Mutating an antibody against UPF0102 protein I862_03975

The surface in question is a strand and the loop after it near the C-terminus of I862_03975, a UPF0102 protein from Alphaproteobacteria, together with neighbouring loops rich in acidic residues. An antibody Fv covers it. All structures and binding outcomes here come from computational prediction, not measurement.

Target: MLKSYQYGLRGEELGCEYLRSKGYKILSIRFKTAYGEIDIIACHEDTIIFTEVKARTKLKHYEVLSNKQIKRISQAANYYLAENSINDKDIRFDFILLEGNKVVSHIENAWEYAE

Starting Fv: VH: EVQLQQSGPELVKPGASVKMSCKASGYIFIDYIMHWVKQKPGQGLEWIGYINLFLGIAKYNEKFKGKATLTSDKSSSTAYMELSSLTSEDSAVYYCARGTTFAYWGQGTLVTVSA VL: DIVMTQSPATLSVTPGDRVSLSCRASQSVGKNVHWYRQKSHESPRLLIKYATTLESGIPSRFSGSGSGSDFTLSINSVEPEDVGVYYCQNFYKRSATFGSGTKLEIK

Binder residues carry H: or L: for the heavy or light chain, and target residues have no prefix. Numbering runs sequentially along each chain rather than following an antibody scheme. Initially, CDR-H1 lies along S105 to N109, CDR-H2 reaches F95 and the stretch up to E112, and CDR-H3 meets N109, while the light chain contacts E45, D90, N109 and E112. Each round mutates the current lead, at first the starting Fv, and is compared with it.

What does H:I33T+H:L55Y do? It is expected to give a weaker binder. In CDR-H1, isoleucine rested on N109, which the smaller threonine only grazes. In CDR-H2, tyrosine keeps leucine's contact with W111 and adds A110, but the H:T100 hydrogen bond to N109 disappears. Looser contact around N109 may outweigh the extra ring surface.

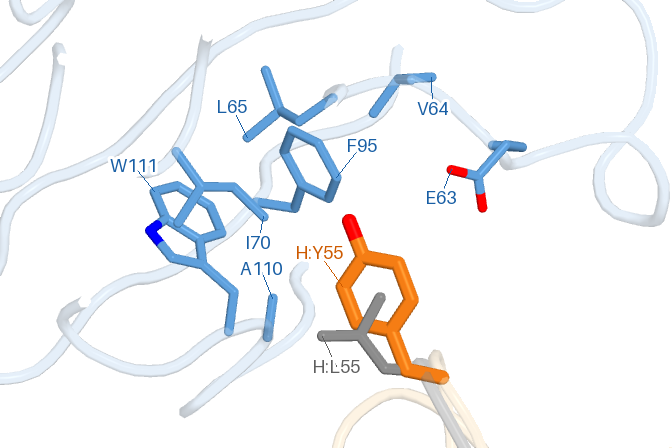
H:L55Y is shown near A110 and W111, with the old side chain gray, the new one orange and target residues blue. Dashes in these pictures mark polar contacts in a single prediction; the text counts only contacts that most of the models share.

How does H:Y32E+L:T53I fare? Much weaker binding is expected, and no reliable pose emerges. H:Y32 lay against E108, so glutamate there could set like charges side by side. L:T53, in CDR-L2, hardly reached E45, which makes the heavy-chain mutation the likelier cause, though neither is tested alone.

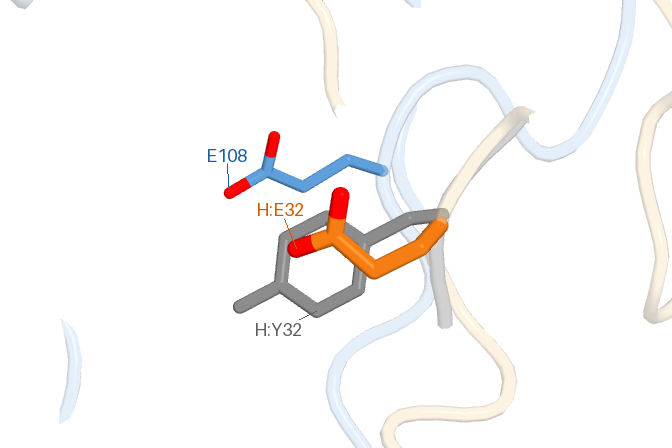
H:Y32E is shown beside E108, with the variant laid onto the earlier design's pose.

What follows from H:I28K+H:N52K+L:Y92E? This should be a far weaker binder, and it cannot be placed on the target with confidence. H:I28 touched S105, H:N52 hydrogen-bonded to the backbone of N109 and A110, and L:Y92 in CDR-L3 leaned on D90. Lysine probably cannot reproduce asparagine's short-range bonds, and glutamate may repel D90.

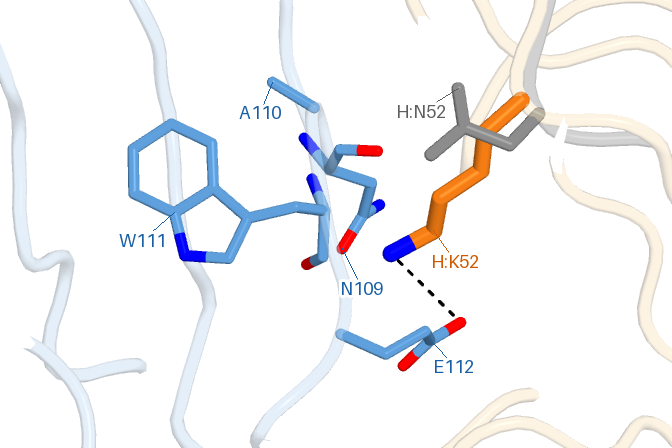
H:N52K is shown with N109, A110, W111 and E112.

Where does H:L55Q+L:K31H leave the design? It is expected to be a stronger binder and becomes the current lead. Glutamine retains the W111 contact, and its amide adds a hydrogen bond to the E112 backbone that leucine could not make. In CDR-L1, histidine hydrogen-bonds to D46, which lysine merely brushed. H:N52 and H:K59 also engage E112 as L:R94 lets go of it. Either new polar anchor could account for the gain.

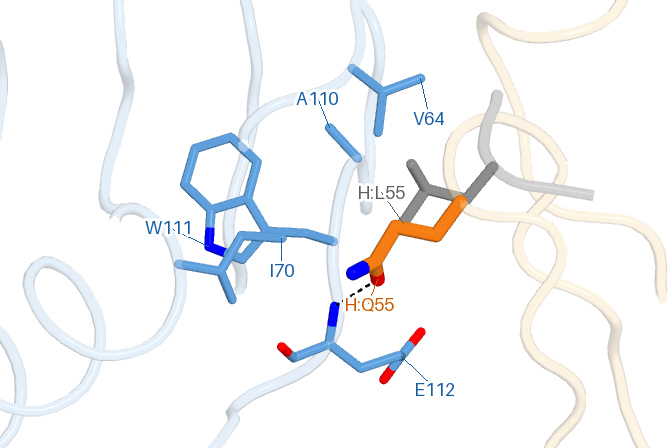
H:L55Q is shown near A110, W111 and E112.

What is the effect of H:I30W+H:K59H? The expectation is a much weaker binder. H:I30 in CDR-H1 fitted against Y62 and I107, whereas tryptophan holds only I107. Histidine at H:59 still touches E112 but is mostly uncharged. Hydrogen bonds from H:N52 to A110 and from L:R94 to N109 vanish, perhaps because the bulky ring unsettles the fit.

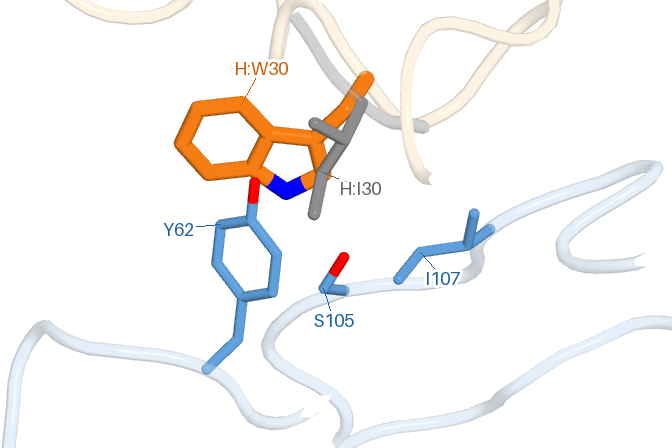
H:I30W is shown with Y62, S105 and I107.

How does H:I28K+H:D31G+L:Y50H compare? Predicted binding is far weaker. H:D31 hydrogen-bonded to S105, lay against H106 and I107, and paired backbone to backbone with E108. Glycine holds none of this, and H:K28 loses isoleucine's faint touch on V104 and S105. L:H50 in CDR-L2 still meets E45, as tyrosine did, but the pose shifts, suggesting that CDR-H1 sets the antibody's register.

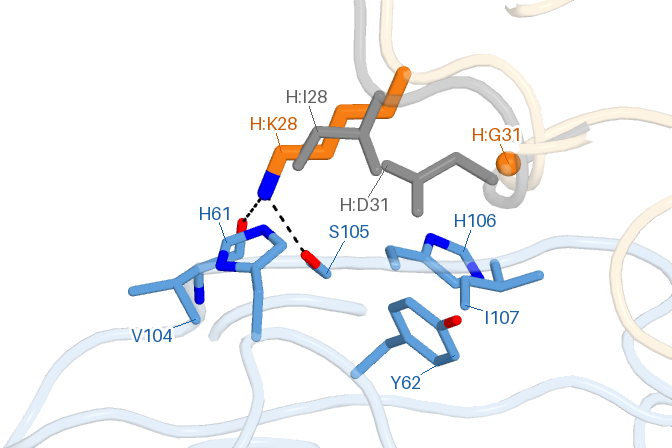
H:D31G and H:I28K are shown near V104, S105, H106 and I107.

What comes of H:F54L+L:G30A+L:R94W? A weaker binder is expected. H:F54 in CDR-H2 sits among E63, V64, F95, I107 and A110, a largely nonpolar patch, and leucine drops E63. L:A30 trades a glancing contact with D46 for one with D88. Tryptophan at L:94 keeps the N109 hydrogen bond and spreads over I91, F93, E112 and Y113, yet H:Y50 and H:N52 lose their hold on E112. More contact in one place can apparently cost contacts elsewhere.

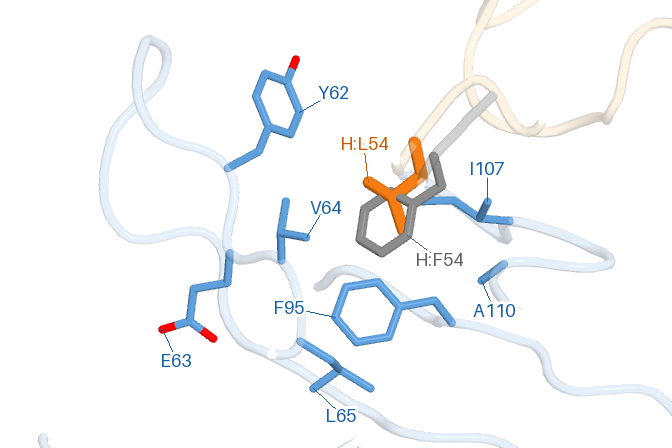
H:F54L is shown among V64, F95, I107 and A110.

What happens with H:F54H+L:Y50H? The pair is expected to weaken binding. H:H54 gives up E63 and V64, touches Y62 and hydrogen-bonds to the A110 backbone. L:H50 adds a hydrogen bond to E45, and L:R94 forms a salt bridge with D90. These gains do not explain the result, but a polar ring may be costly to bury beside F95 and I107.

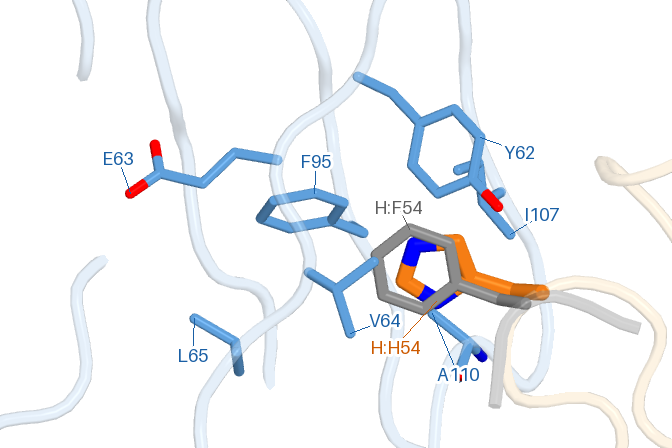
H:F54H is shown among Y62, F95, I107 and A110.

How does H:D31G+L:R94G turn out? It is expected to be a weaker binder. The antibody adopts a different pose, with H:G31 pairing with the I91 backbone instead of E108, and L:G94 bonding through its backbone to D88 where arginine held N109. Removing these side chains seems to release the original arrangement.

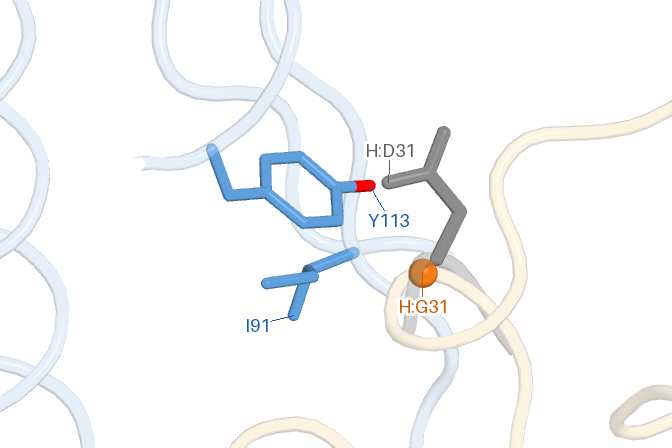
H:D31G is shown near I91 and Y113, with the old binder laid onto the new pose.

What about H:F54L+L:Y50L+L:Y92R? Predicted binding is weaker than the current lead's. This time H:L54 picks up Y62 but misses E63 and F95. L:L50 stays on E45, and L:R92 keeps the D90 contact while bonding to the D88 backbone. H:T100 loses its bond to N109. Leucine may fill the nonpolar patch less well than phenylalanine, though it is never tested alone.

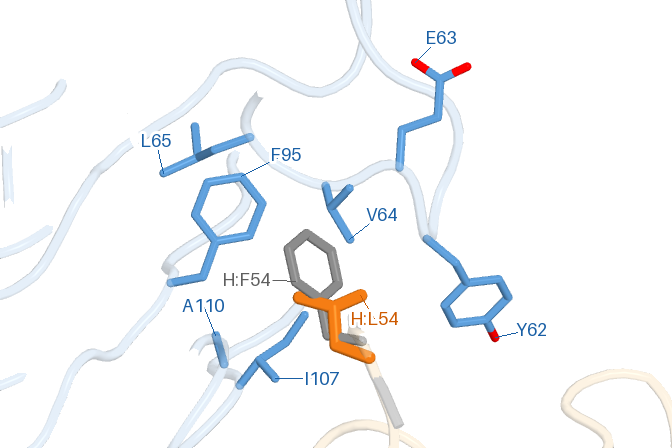
H:F54L is shown with Y62, V64, F95, I107 and A110.

What does H:K59N+L:Y92K bring? The variant is expected to bind more weakly. The shorter, neutral H:N59 no longer reaches E112, and L:K92 lies against D90 as tyrosine did, without a salt bridge. H:N52 loses its bond to E112 and L:R94 its bond to N109. A positive charge near an acid, it seems, is no guarantee of a useful pairing.

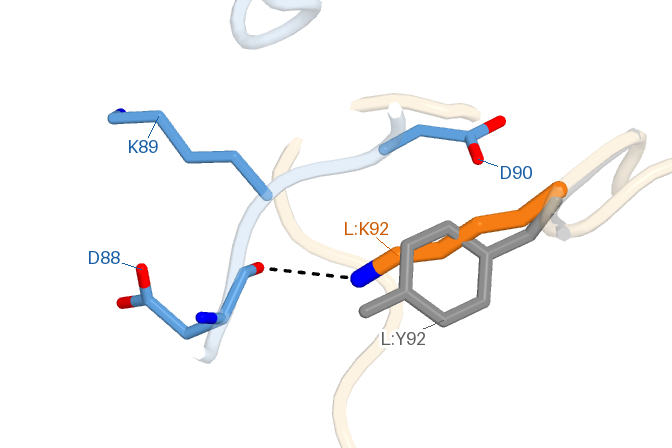
L:Y92K is shown beside D88, K89 and D90.

How does the model treat H:D31Y+H:Y32R+L:Y50H? It expects a far weaker binder. The pose changes, and both CDR-H1 residues leave the S105 to E108 stretch, H:Y31 just skimming D90 and H:R32 skimming D90 and I91. L:H50 scarcely meets E45. Tyrosine may be too large to replace the closely fitted aspartate, and arginine never pairs with E108.

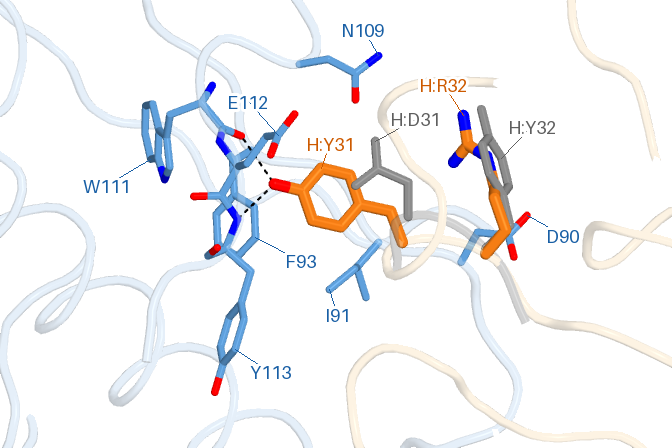
H:D31Y and H:Y32R are shown near D90 and I91, with the old binder laid onto the new pose.

What results from L:Y92A+L:R94L? A large loss of binding strength is predicted. Alanine falls short of D90, and leucine, unable to make arginine's hydrogen bond to N109, only grazes E112. H:Y50, H:N52 and H:Q55 also lose contacts with E112, so CDR-L3 may help hold CDR-H2 against the target.

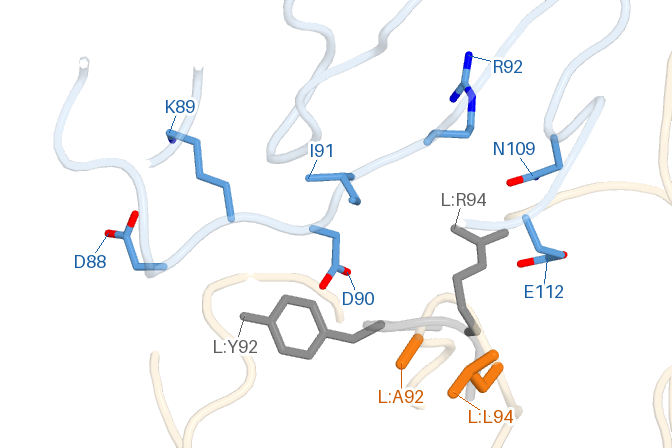
L:R94L and L:Y92A are shown near D90, N109 and E112.

Where does H:T100N+L:G30L+L:H31K land? It is expected to be a stronger binder and takes over as the current lead, retaining H:Q55. H:N100 in CDR-H3 preserves the hydrogen bond to N109. Leucine at L:30 rests on D88 and K89, where glycine had no side chain to offer. The restored L:K31 exchanges histidine's bond to D46 for a salt bridge with E45, and H:F54 gains Y62. The CDR-L1 contacts are a plausible source of the gain, though no mutation is isolated.

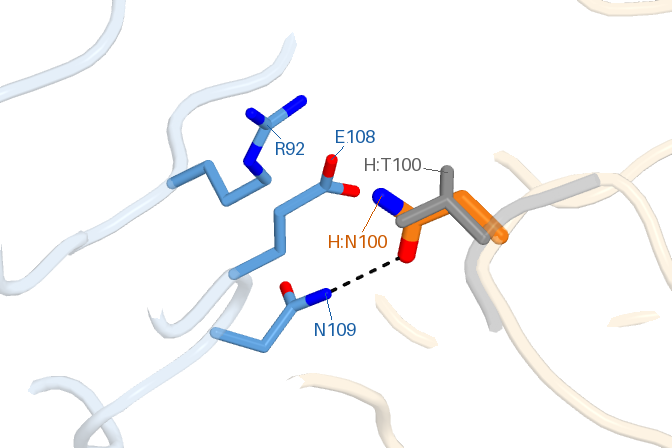
H:T100N is shown with R92, E108 and N109.

What does H:D31N+H:Y32H+H:I33L change? Binding is expected to be about as strong, so the current lead stays. Asparagine keeps aspartate's contacts and adds a bond to the H106 backbone, while leucine covers N109 as isoleucine did. H:H32 loosens on E108, but H:N100 now hydrogen-bonds to it. Shape and hydrogen bonding appear to matter more than charge at H:31.

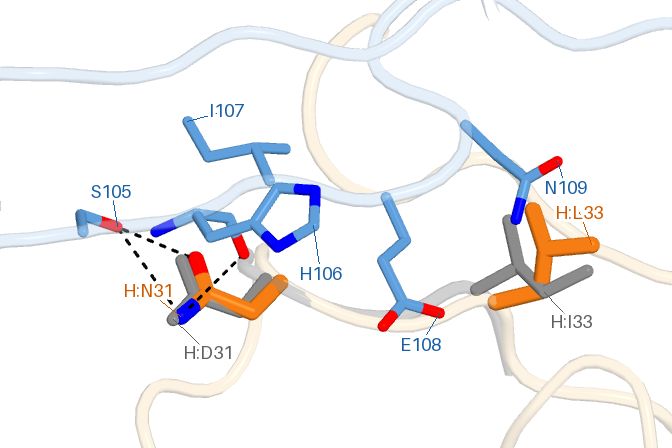
H:D31N and H:I33L are shown along S105 to N109.

How does H:Q55F+H:N100Q+L:L30Y perform? It is expected to be a weaker binder. Phenylalanine covers A110 and W111 but cannot make glutamine's bond to E112, which H:Y50 and H:N52 also lose contacts with. H:Q100 still bonds to N109, and L:Y30 keeps D88 but trades K89 for a bond to the N87 backbone. A new L:K49 salt bridge with E45 apparently does not make up for the looser grip on E112.

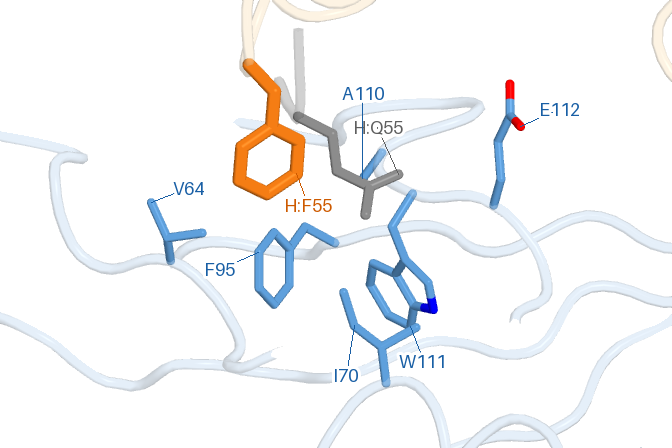
H:Q55F is shown near A110, W111 and E112.

The best design overall comes from round 14. It differs from the start by H:L55Q+H:T100N+L:G30L and is expected to be a stronger binder, with a confidently modelled interface.

Final Fv: VH: EVQLQQSGPELVKPGASVKMSCKASGYIFIDYIMHWVKQKPGQGLEWIGYINLFQGIAKYNEKFKGKATLTSDKSSSTAYMELSSLTSEDSAVYYCARGNTFAYWGQGTLVTVSA VL: DIVMTQSPATLSVTPGDRVSLSCRASQSVLKNVHWYRQKSHESPRLLIKYATTLESGIPSRFSGSGSGSDFTLSINSVEPEDVGVYYCQNFYKRSATFGSGTKLEIK

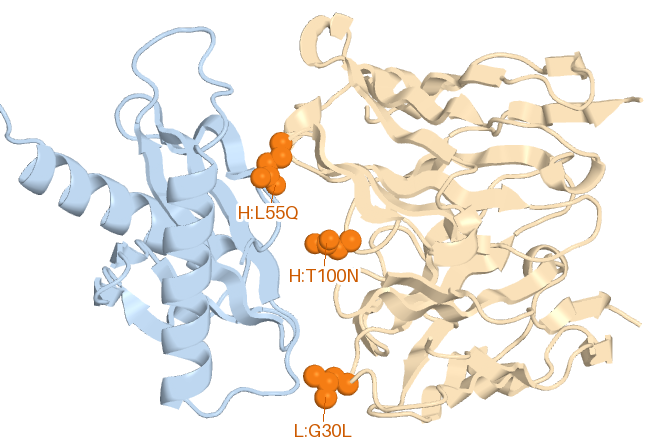
The final complex is shown with the target pale blue, the binder pale orange and the side chains that differ from the start as orange spheres.

What, then, does this target want? Because mutations always come in groups, preferences at single positions are inferences. The predictions favor a binder that follows S105 to E112 closely. Along the first part of that stretch, this means isoleucine at H:30, aspartate or asparagine at H:31, an uncharged ring at H:32, and isoleucine or leucine at H:33. H:F54 suits the nonpolar patch around V64, F95 and I107. N109 and E112 call for polar partners: H:Y50, H:N52, H:Q55, H:K59, asparagine or threonine at H:100, and L:R94. On the acidic loops, the favored light chain places L:L30 on D88 and K89, L:K31 and L:Y50 at E45, and L:Y92 on D90.

The predictions disfavor glycine or tyrosine at H:31, charged residues at H:32, tryptophan at H:30 and aromatic rings at H:55. Replacements of H:F54, L:Y92 or L:R94 appear only in designs expected to bind more weakly. Above all, the models favor preserving the hydrogen bonds around N109 and E112 over adding bulk or charge at their expense.